The target was eukaryotic translation initiation factor 5 from Adineta steineri.

Target sequence: MPKLLAKVEGTGNGIKTVIVNASAIAKALSRPTTYVTKFFGCELGAQVQMNAKDDRYIVNGSHDCEKLQNLLDAFIKRFVLCPNCDNPETRLVCLVL

Starting antibody Fv, with VH and VL each numbered sequentially: VH: QVQLVQSGAEVKKPGSSVKVSCKASGGTYRSPESSWVRQAPGQGLEWMGWILDFPGMANYAQKFQGRVIITADESSNTAYMELNSLKSEDTAVYYCAKDKDDDDDDDDDDDNNALEIWGQGTMVTVSS VL: DIVLTQTPLSLPVSLGDQASISCRSSQSSDDDDENGSIHWYLQKPGQSPKLLIYKTSERDSGVPDRFSGSGSGTDFTLKISRVEAEDLGVYFCSQPGAAFRQTFGAGTKLELK

The predicted pose of the binder on its target:
């Protein structure tokens, strides 16, 4: 799975963090890119902007790559790797064994 | 065209709980997010919370944190809002609502959160 | 958190009048363009709210062209060029915020004189 790459754009109240490789991450997870981005918005208490046509996925505010990578790991643990935790349609096999 | 049909009116006592259902029917139903909004008699609209049906991630207004649980069941195309520890000020009409455009499409306004499809509302009366 | 202030709270009109409703946001849009996120809803008596305008100026499907939205930054306006009887009711503006939160204005009641 690719490493999360993020770029901070803008200044002042217009500071945004662009997730440069959001689509590549989503493809590796077999999940919609919007799910990962929405998770970031909820966990960071931030507004997000998503444009699939232009491949732009943005979380408002300044967020460093390490924090975003840690959130991505939490998303993967909750919603990708452990399907017996609750959601039958995420159907990925939990490989804890 | 998608329609949202909510469960019927309820009369509750203070301290009890209510669970309102919201079933999507008709049209093309996609992996949607939905919101819950209430309106006390003669008052404005108050956002309660939001759910992304898959993977079942929810977020709540601070006022309701700890009292509200919003869930979804894809197999029945039904979302639920449960409000606990009811008080008389919880007397209101409760609405579910969805963005009409449910796909992971390439539209610029994916995060505009316009509530295009609304349920008919469920009156919940809390009286002693 | 975002606060939306609608003015006026009550707007008495005669049919055929032009009506103008203001919504002021406590937070400006970060986009510095026409991508404002103010939405407008009409709630007729005894009905659910219905979307009229989204993204400041875009009419929802089936909304007559006598409705127009405008504004930027913190100041937004809904205009009705010629009020008809079916336009009576309460108008709400809303703005999405952080973590998919929605904020609603207090509403403007459009009513006959």
């Amino acid at each position: 799975m690719p490493k999360l790459l993020a770029k901070v754009e803008g200044t002042g109240n217009g500071i945004k963090t662009v997730i440069v490789n959001a689509s590549a991450i989503a493809k590796a997870l077999s999940r919609p890119t919007t799910y990962v981005t929405k998770f970031f918005g909820c966990e960071l208490g931030a507004q997000v902007q998503m444009n699939a046509k232009d491949d732009r996925y943005i979380v408002n505010g300044s967020h460093d790559c390490e924090k975003l990578q840690n959130l991505l790991d939490a998303f993967i643990k909750r919603f990708v790797l452990c399907p017996n935790c609750d959601n039958p349609e995420t159907r990925l096999v939990c490989l804890v064994l | 065209q998608v329609q949202l049909v909510q469960s019927g009116a309820e009369v509750k006592k203070p301290g009890s709980s209510v669970k309102v259902s919201c079933k999507a029917s008709g049209g093309t139903y996609r992996s949607p997010e939905s919101s819950w909004v209430r309106q006390a008699p003669g008052q404005g609209l108050e956002w309660m919370g939001w759910i992304l049906d898959f993977p079942g991630m929810a977020n709540y207004a601070q006022k309701f944190q700890g009292r509200v649980i919003i869930t979804a069941d894809e197999s029945s195309n039904t979302a639920y809002m449960e409000l606990n520890s009811l008080k008389s000020e919880d007397t209101a009409v409760y609405y579910c609502a969805k963005d009409k455009d449910d796909d992971d499409d390439d539209d610029d306004d994916d995060d505009n959160n316009a509530l295009e499809i609304w349920g008919q509302g469920t009156m919940v009366t809390v009286s002693s | 958190d975002i606060v939306l202030t609608q003015t006026p709270l009550s707007l008495p009109v005669s049919l055929g009048d032009q009506a103008s409703i203001s919504c002021r946001s406590s937070q400006s849009s970060d986009d510095d363009d026409e991508n404002g996120s103010i939405h407008w809803y009409l709630q007729k008596p005894g009905q659910s709210p219905k979307l009229l305008i989204y993204k400041t100026s875009e009419r929802d499907s089936g909304v007559p062209d006598r409705f127009s939205g405008s504004g930027s930054g913190t100041d937004f306006t809904l205009k009705i060029s010629r009020v008809e009887a079916e336009d009576l009711g309460v108008y709400f503006c809303s703005q999405p915020g952080a973590a998919f939160r929605q904020t609603f204005g207090a509403g403007t009641k459009l009513e006959l004189k």

All structures and binding effects described here were predicted by computation, and none was measured.

The first variant combined VH F54L, VH D105Q and VL A99T, and the calculation disfavored it. VH F54 had rested against the target's Y35 and hydrogen-bonded to it through the backbone, while VL A99 had shared a backbone hydrogen bond with target A46. VH D105 had no stable contact. The variant could not be placed reliably, leaving the cause unknown.

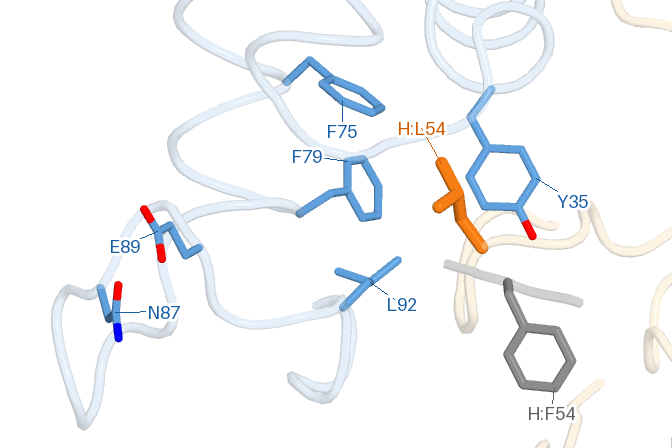
VH F54L near target Y35, F75 and F79, with the old side chain gray, the new one orange and target residues blue. The close-ups each come from a single predicted structure, whose polar contacts are dashed; the text follows the consensus of the predictions, so the two can differ.

VH E33Y, L52H and D107L were also disfavored. VH E33 had formed a salt bridge with target K38, VH L52 had lain against target Y35 and K38, and VH D107 had only grazed target N51. Losing a charge pair and making a nonpolar contact more polar may have hurt, but no dependable pose emerged to show it.

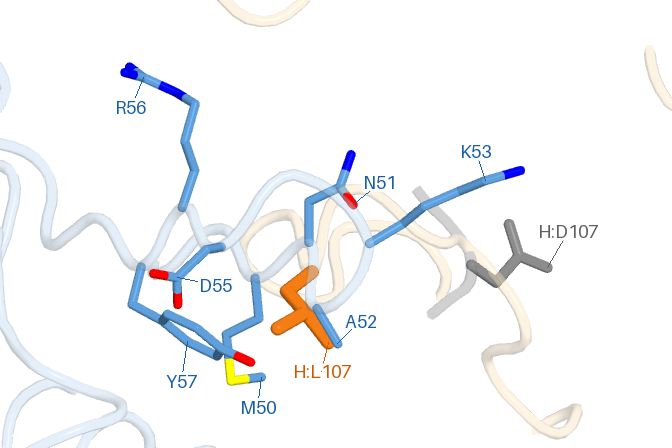
VH D107L near target M50, N51 and K53, with the variant laid onto the earlier pose.

The calculation was indifferent to VH F54Y, M57Y and D110M. VH Y54 lost the backbone hydrogen bond but packed against target Y35 and L92. VH Y57 kept methionine's contact with target F39, added C42, R78 and F79, and hydrogen-bonded to E43. VH M110 only brushed target Q49 and M50, where aspartate had packed against M50. Gains and losses may have cancelled.

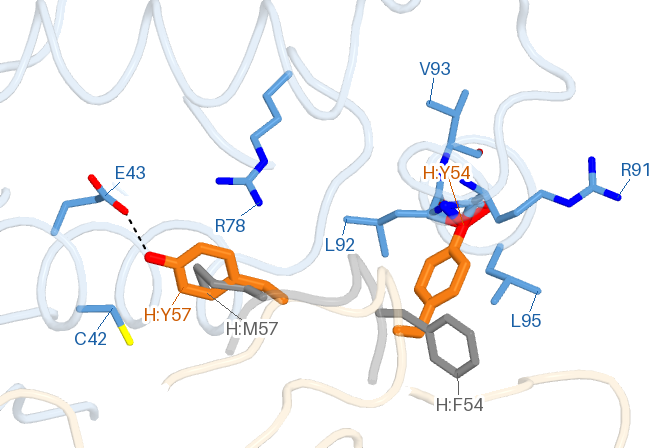
VH F54Y and M57Y with target C42, E43, R78 and L92.

VH D110V with D111M was neither favored nor disfavored. The pose shifted, moving VH position 110 from target M50 to Q49, and VH position 111 from target V48 to K38 and M50. These nonpolar side chains exchanged partners without a predicted gain.

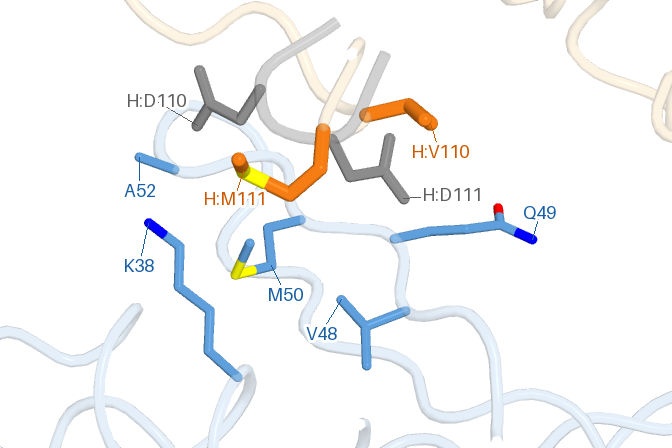
VH D110V and D111M with target K38, V48, Q49 and M50.

Pairing VH P55V with VL A98R was disfavored. VH P55 had sat against target F79, and VL A98 against target A46. A long, charged arginine might fit poorly in that small contact, but without a trustworthy pose neither mutation could be blamed.

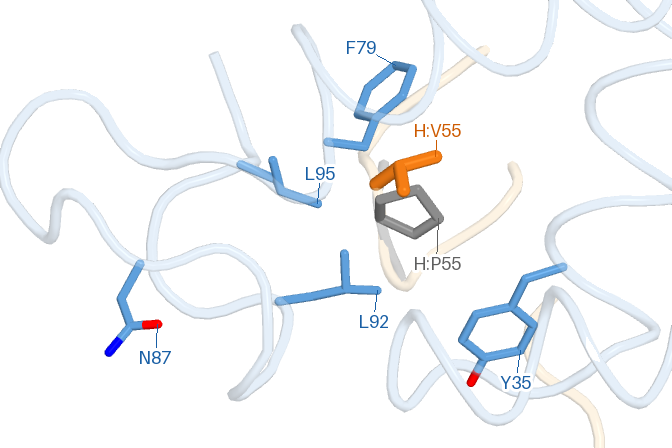
VH P55V near target Y35, F79 and L92.

VH E33K, VL D31G and VL S37H left the prediction about level. The salt bridges from VH E33 to target K38 and from VL D31 to target K16 were lost, as was the latter's hydrogen bond to target Q49. VL position 37 still had no stable partner. In the shifted pose, VH N59 met target C42 and VL F100 reached target M50, perhaps compensating. The starting sequence remained the working design.

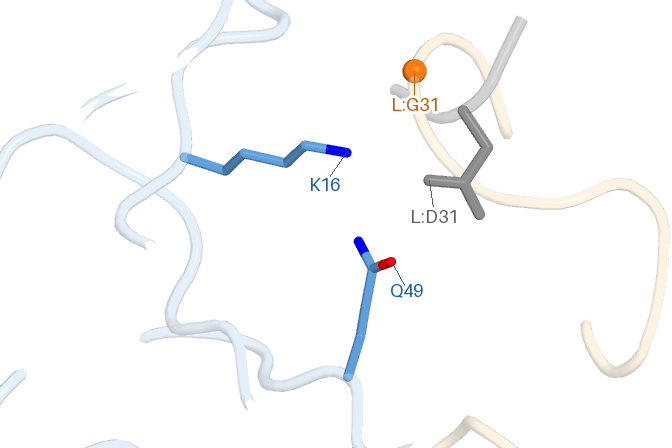
VL D31G with target K16 and Q49.

VH F54E with P55I was strongly favored by the calculation. The pose moved, and VH E54 still lay against target Y35, now hydrogen-bonding through its side chain instead of its backbone. VH I55 reached target Y35, F75 and F79, where proline had packed only on F79. A carboxylate suits a tyrosine hydroxyl, and a branched hydrocarbon suits clustered aromatic rings, so both plausibly helped. This became the working design.

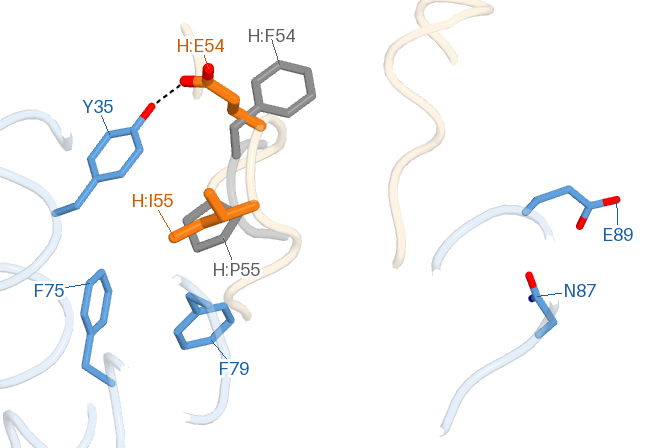
VH P55I and F54E with target Y35, F75 and F79.

The calculation strongly disfavored VH G56P, VH N59H and VL F100L. VL L100 kept target K38 and C42 but lost V48, which phenylalanine had reached. VH H59 touched target C42 as asparagine had, and VH P56 gained only a glancing contact with target F79. The pose shifted and VH M57 left target K38. The smaller leucine, or proline's restriction of the loop backbone, could have been responsible.

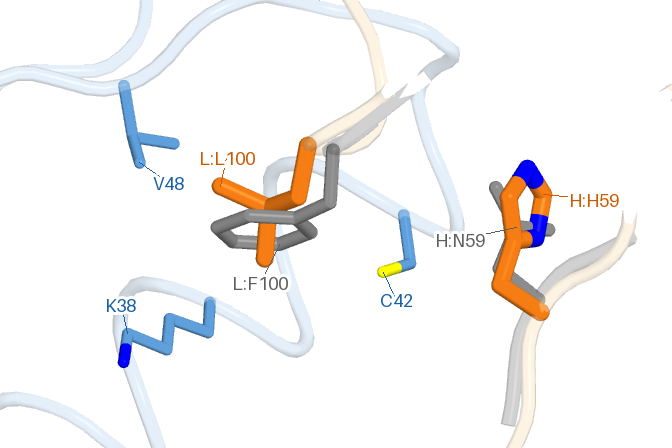
VL F100L and VH N59H with target K38, C42 and V48.

VH E54F together with VL D30S was disfavored. The restored phenylalanine packed against target Y35 but made no hydrogen bond, while VL S30 gained only a faint contact with target Q49. This suggested that the glutamate's hydrogen bond mattered, although the VL mutation prevented a clean test.

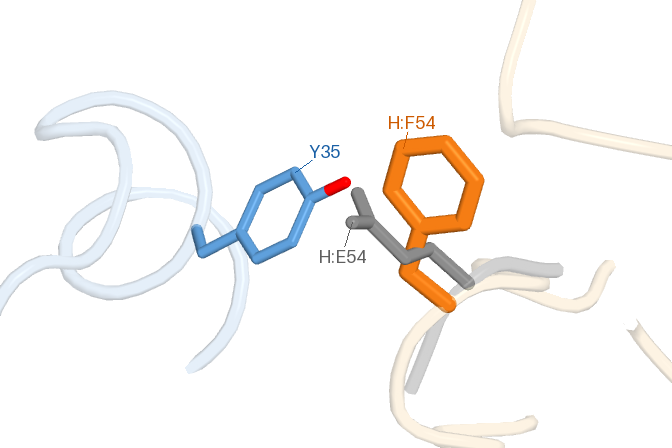
VH E54F with target Y35.

VH D111N, VL D33N and VL E34G were favored. VH D111 had only skimmed target Q47 and V48, and none of the new residues made a stable contact. However, the unchanged VL D32 gained a salt bridge with target R56 and a backbone hydrogen bond to target Q49. Removing three negative charges from very acidic loops may have eased internal repulsion and let that aspartate settle. All three mutations entered the working design.

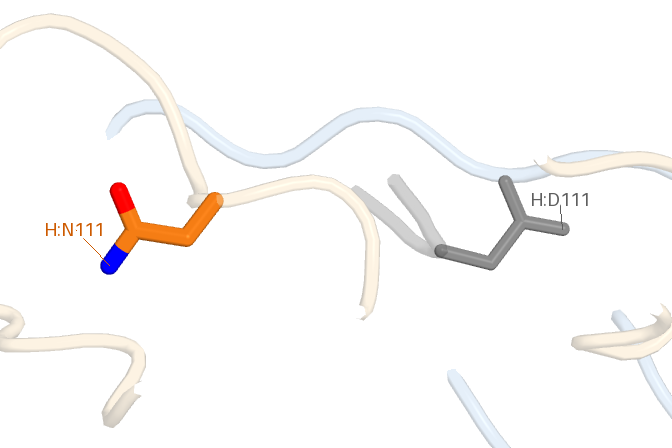
VH D111N, with the old binder laid onto the new pose and no target residue close enough to draw.

VL P96V with A99G made little difference to the calculation. VL V96 gained a backbone hydrogen bond to target Q47, and VH N59 picked up target C42. VL G99 preserved the backbone bond to target A46, which evidently needed no side chain. The pair was not kept.

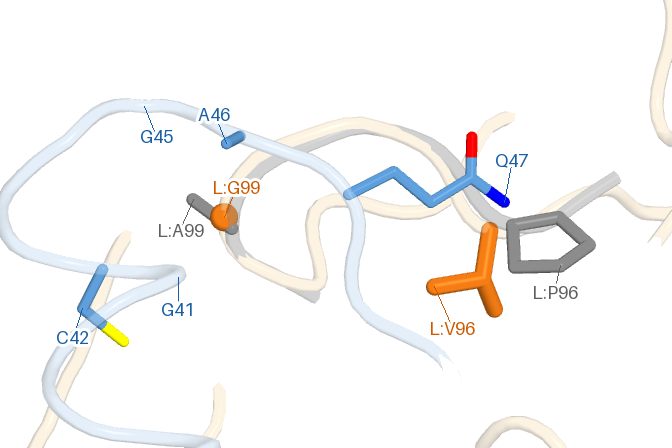
VL A99G and P96V with target G45, A46 and Q47.

The combination of VH D108S, VL G97Q and VL A98I was disfavored. VL I98 spread from target A46 onto G45 and Q47, while the other two positions lost their marginal contacts. As the pose shifted, VH W50 left target C42, and the backbone bonds from VH D110 to target M50 and from VL A99 to target A46 disappeared. Added bulk beside this target loop may have displaced the binder.

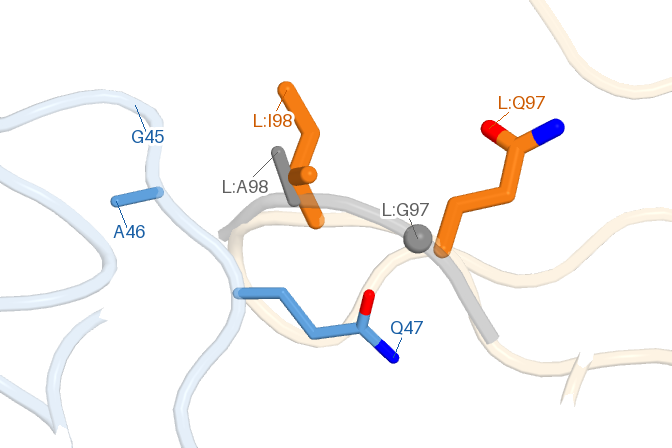
VL A98I and G97Q with target G45, A46 and Q47.

VH D110H with VL P96V and A99G came out about even with the working design. The VL pair behaved as before. VH H110 gave up aspartate's hydrogen bonds and packing with target M50 and leaned on target T34 and A52 instead. Since the VL pair alone had also been neutral, this exchange appeared to cost little.

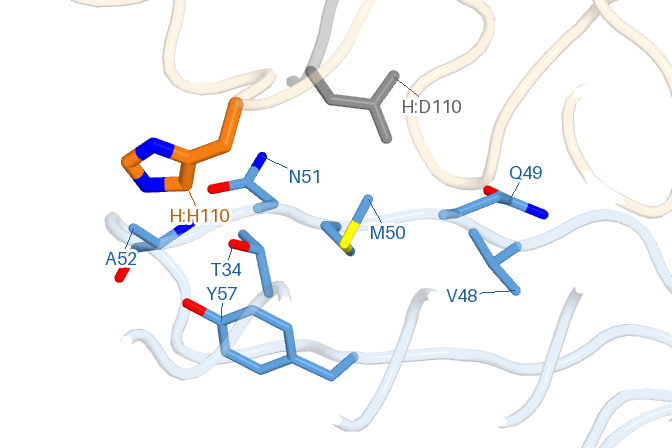
VH D110H with target T34, M50 and A52.

Neither favor nor disfavor emerged for VH P32Y with D99E. VH position 32 still only grazed target Y35, and VH position 99 had no steady partner. Elsewhere, VH E33 added packing on target K38 and VL A99 on target G45, while VH D110 stopped packing on target M50. The working design was unchanged.

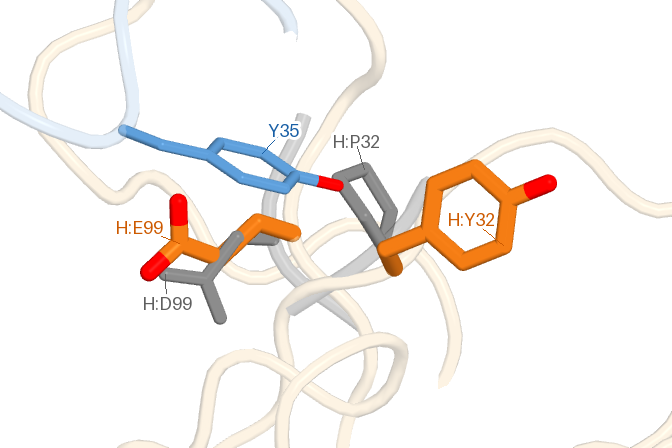
VH P32Y and D99E with target Y35.

VH S31E, VH D109N and VL D31K were disfavored by the calculation. VH E31 gained a hydrogen bond to target T34, but VH N109 lost aspartate's bond to target N51. VL K31 had no stable contact, and in the shifted pose VL D32 lost its salt bridge with target R56. A lysine beside that aspartate may have disturbed its pairing with the target's basic residues.

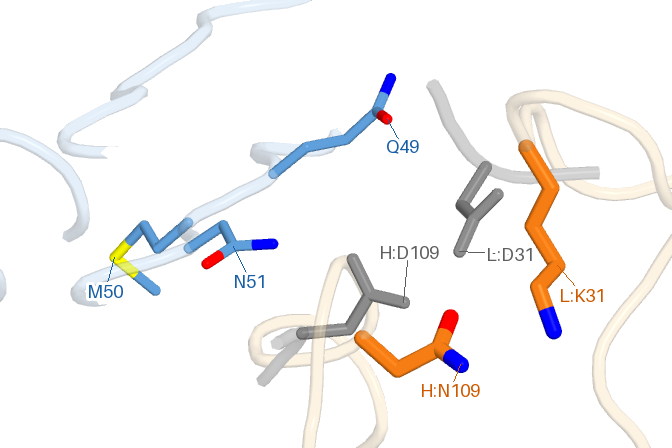
VH D109N and VL D31K with target Q49, M50 and N51.

The best design overall carried VH F54E, P55I and D111N with VL D33N and E34G. The calculation strongly favored it over the start, with moderate confidence in the modelled interface.

Its sequence: VH: QVQLVQSGAEVKKPGSSVKVSCKASGGTYRSPESSWVRQAPGQGLEWMGWILDEIGMANYAQKFQGRVIITADESSNTAYMELNSLKSEDTAVYYCAKDKDDDDDDDDDDNNNALEIWGQGTMVTVSS VL: DIVLTQTPLSLPVSLGDQASISCRSSQSSDDDNGNGSIHWYLQKPGQSPKLLIYKTSERDSGVPDRFSGSGSGTDFTLKISRVEAEDLGVYFCSQPGAAFRQTFGAGTKLELK

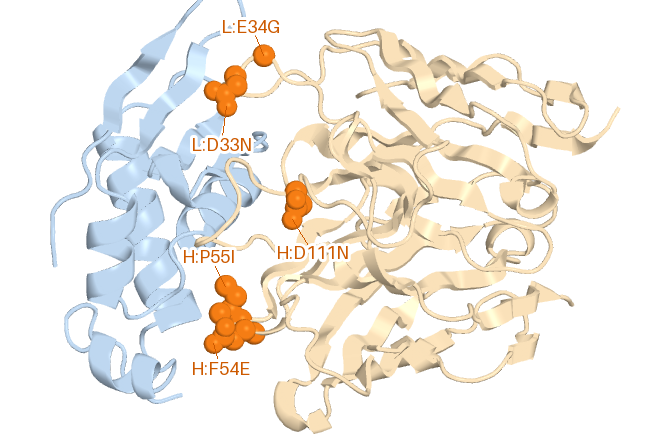
The final complex, with the target pale blue, the binder pale orange and side chains differing from the start as orange spheres.

The predictions favored covering the target's aromatic patch at Y35, F39 and F79 with nonpolar VH L52, I55 and M57, alongside a hydrogen-bond acceptor for Y35 at VH position 54. The large rings of VH W50 and VL F100 covered target C42, with the latter also reaching K38 and V48. Small residues at VL positions 97 to 99 suited the target loop around A46 and its backbone hydrogen bond.

Acidic side chains fitted best where they had partners: VL D32 with target K16 and R56, VH D109 with target N51, and VH E33 and D102 with target K38. VH position 110 tolerated substitution, as did VH E33 in one early variant, and a set of largely unpaired acids was better removed. Although these changes were never isolated, the predictions argued against bulk at VL position 98, a smaller side chain at VL position 100, proline at VH position 56 and positive charge beside VL D32.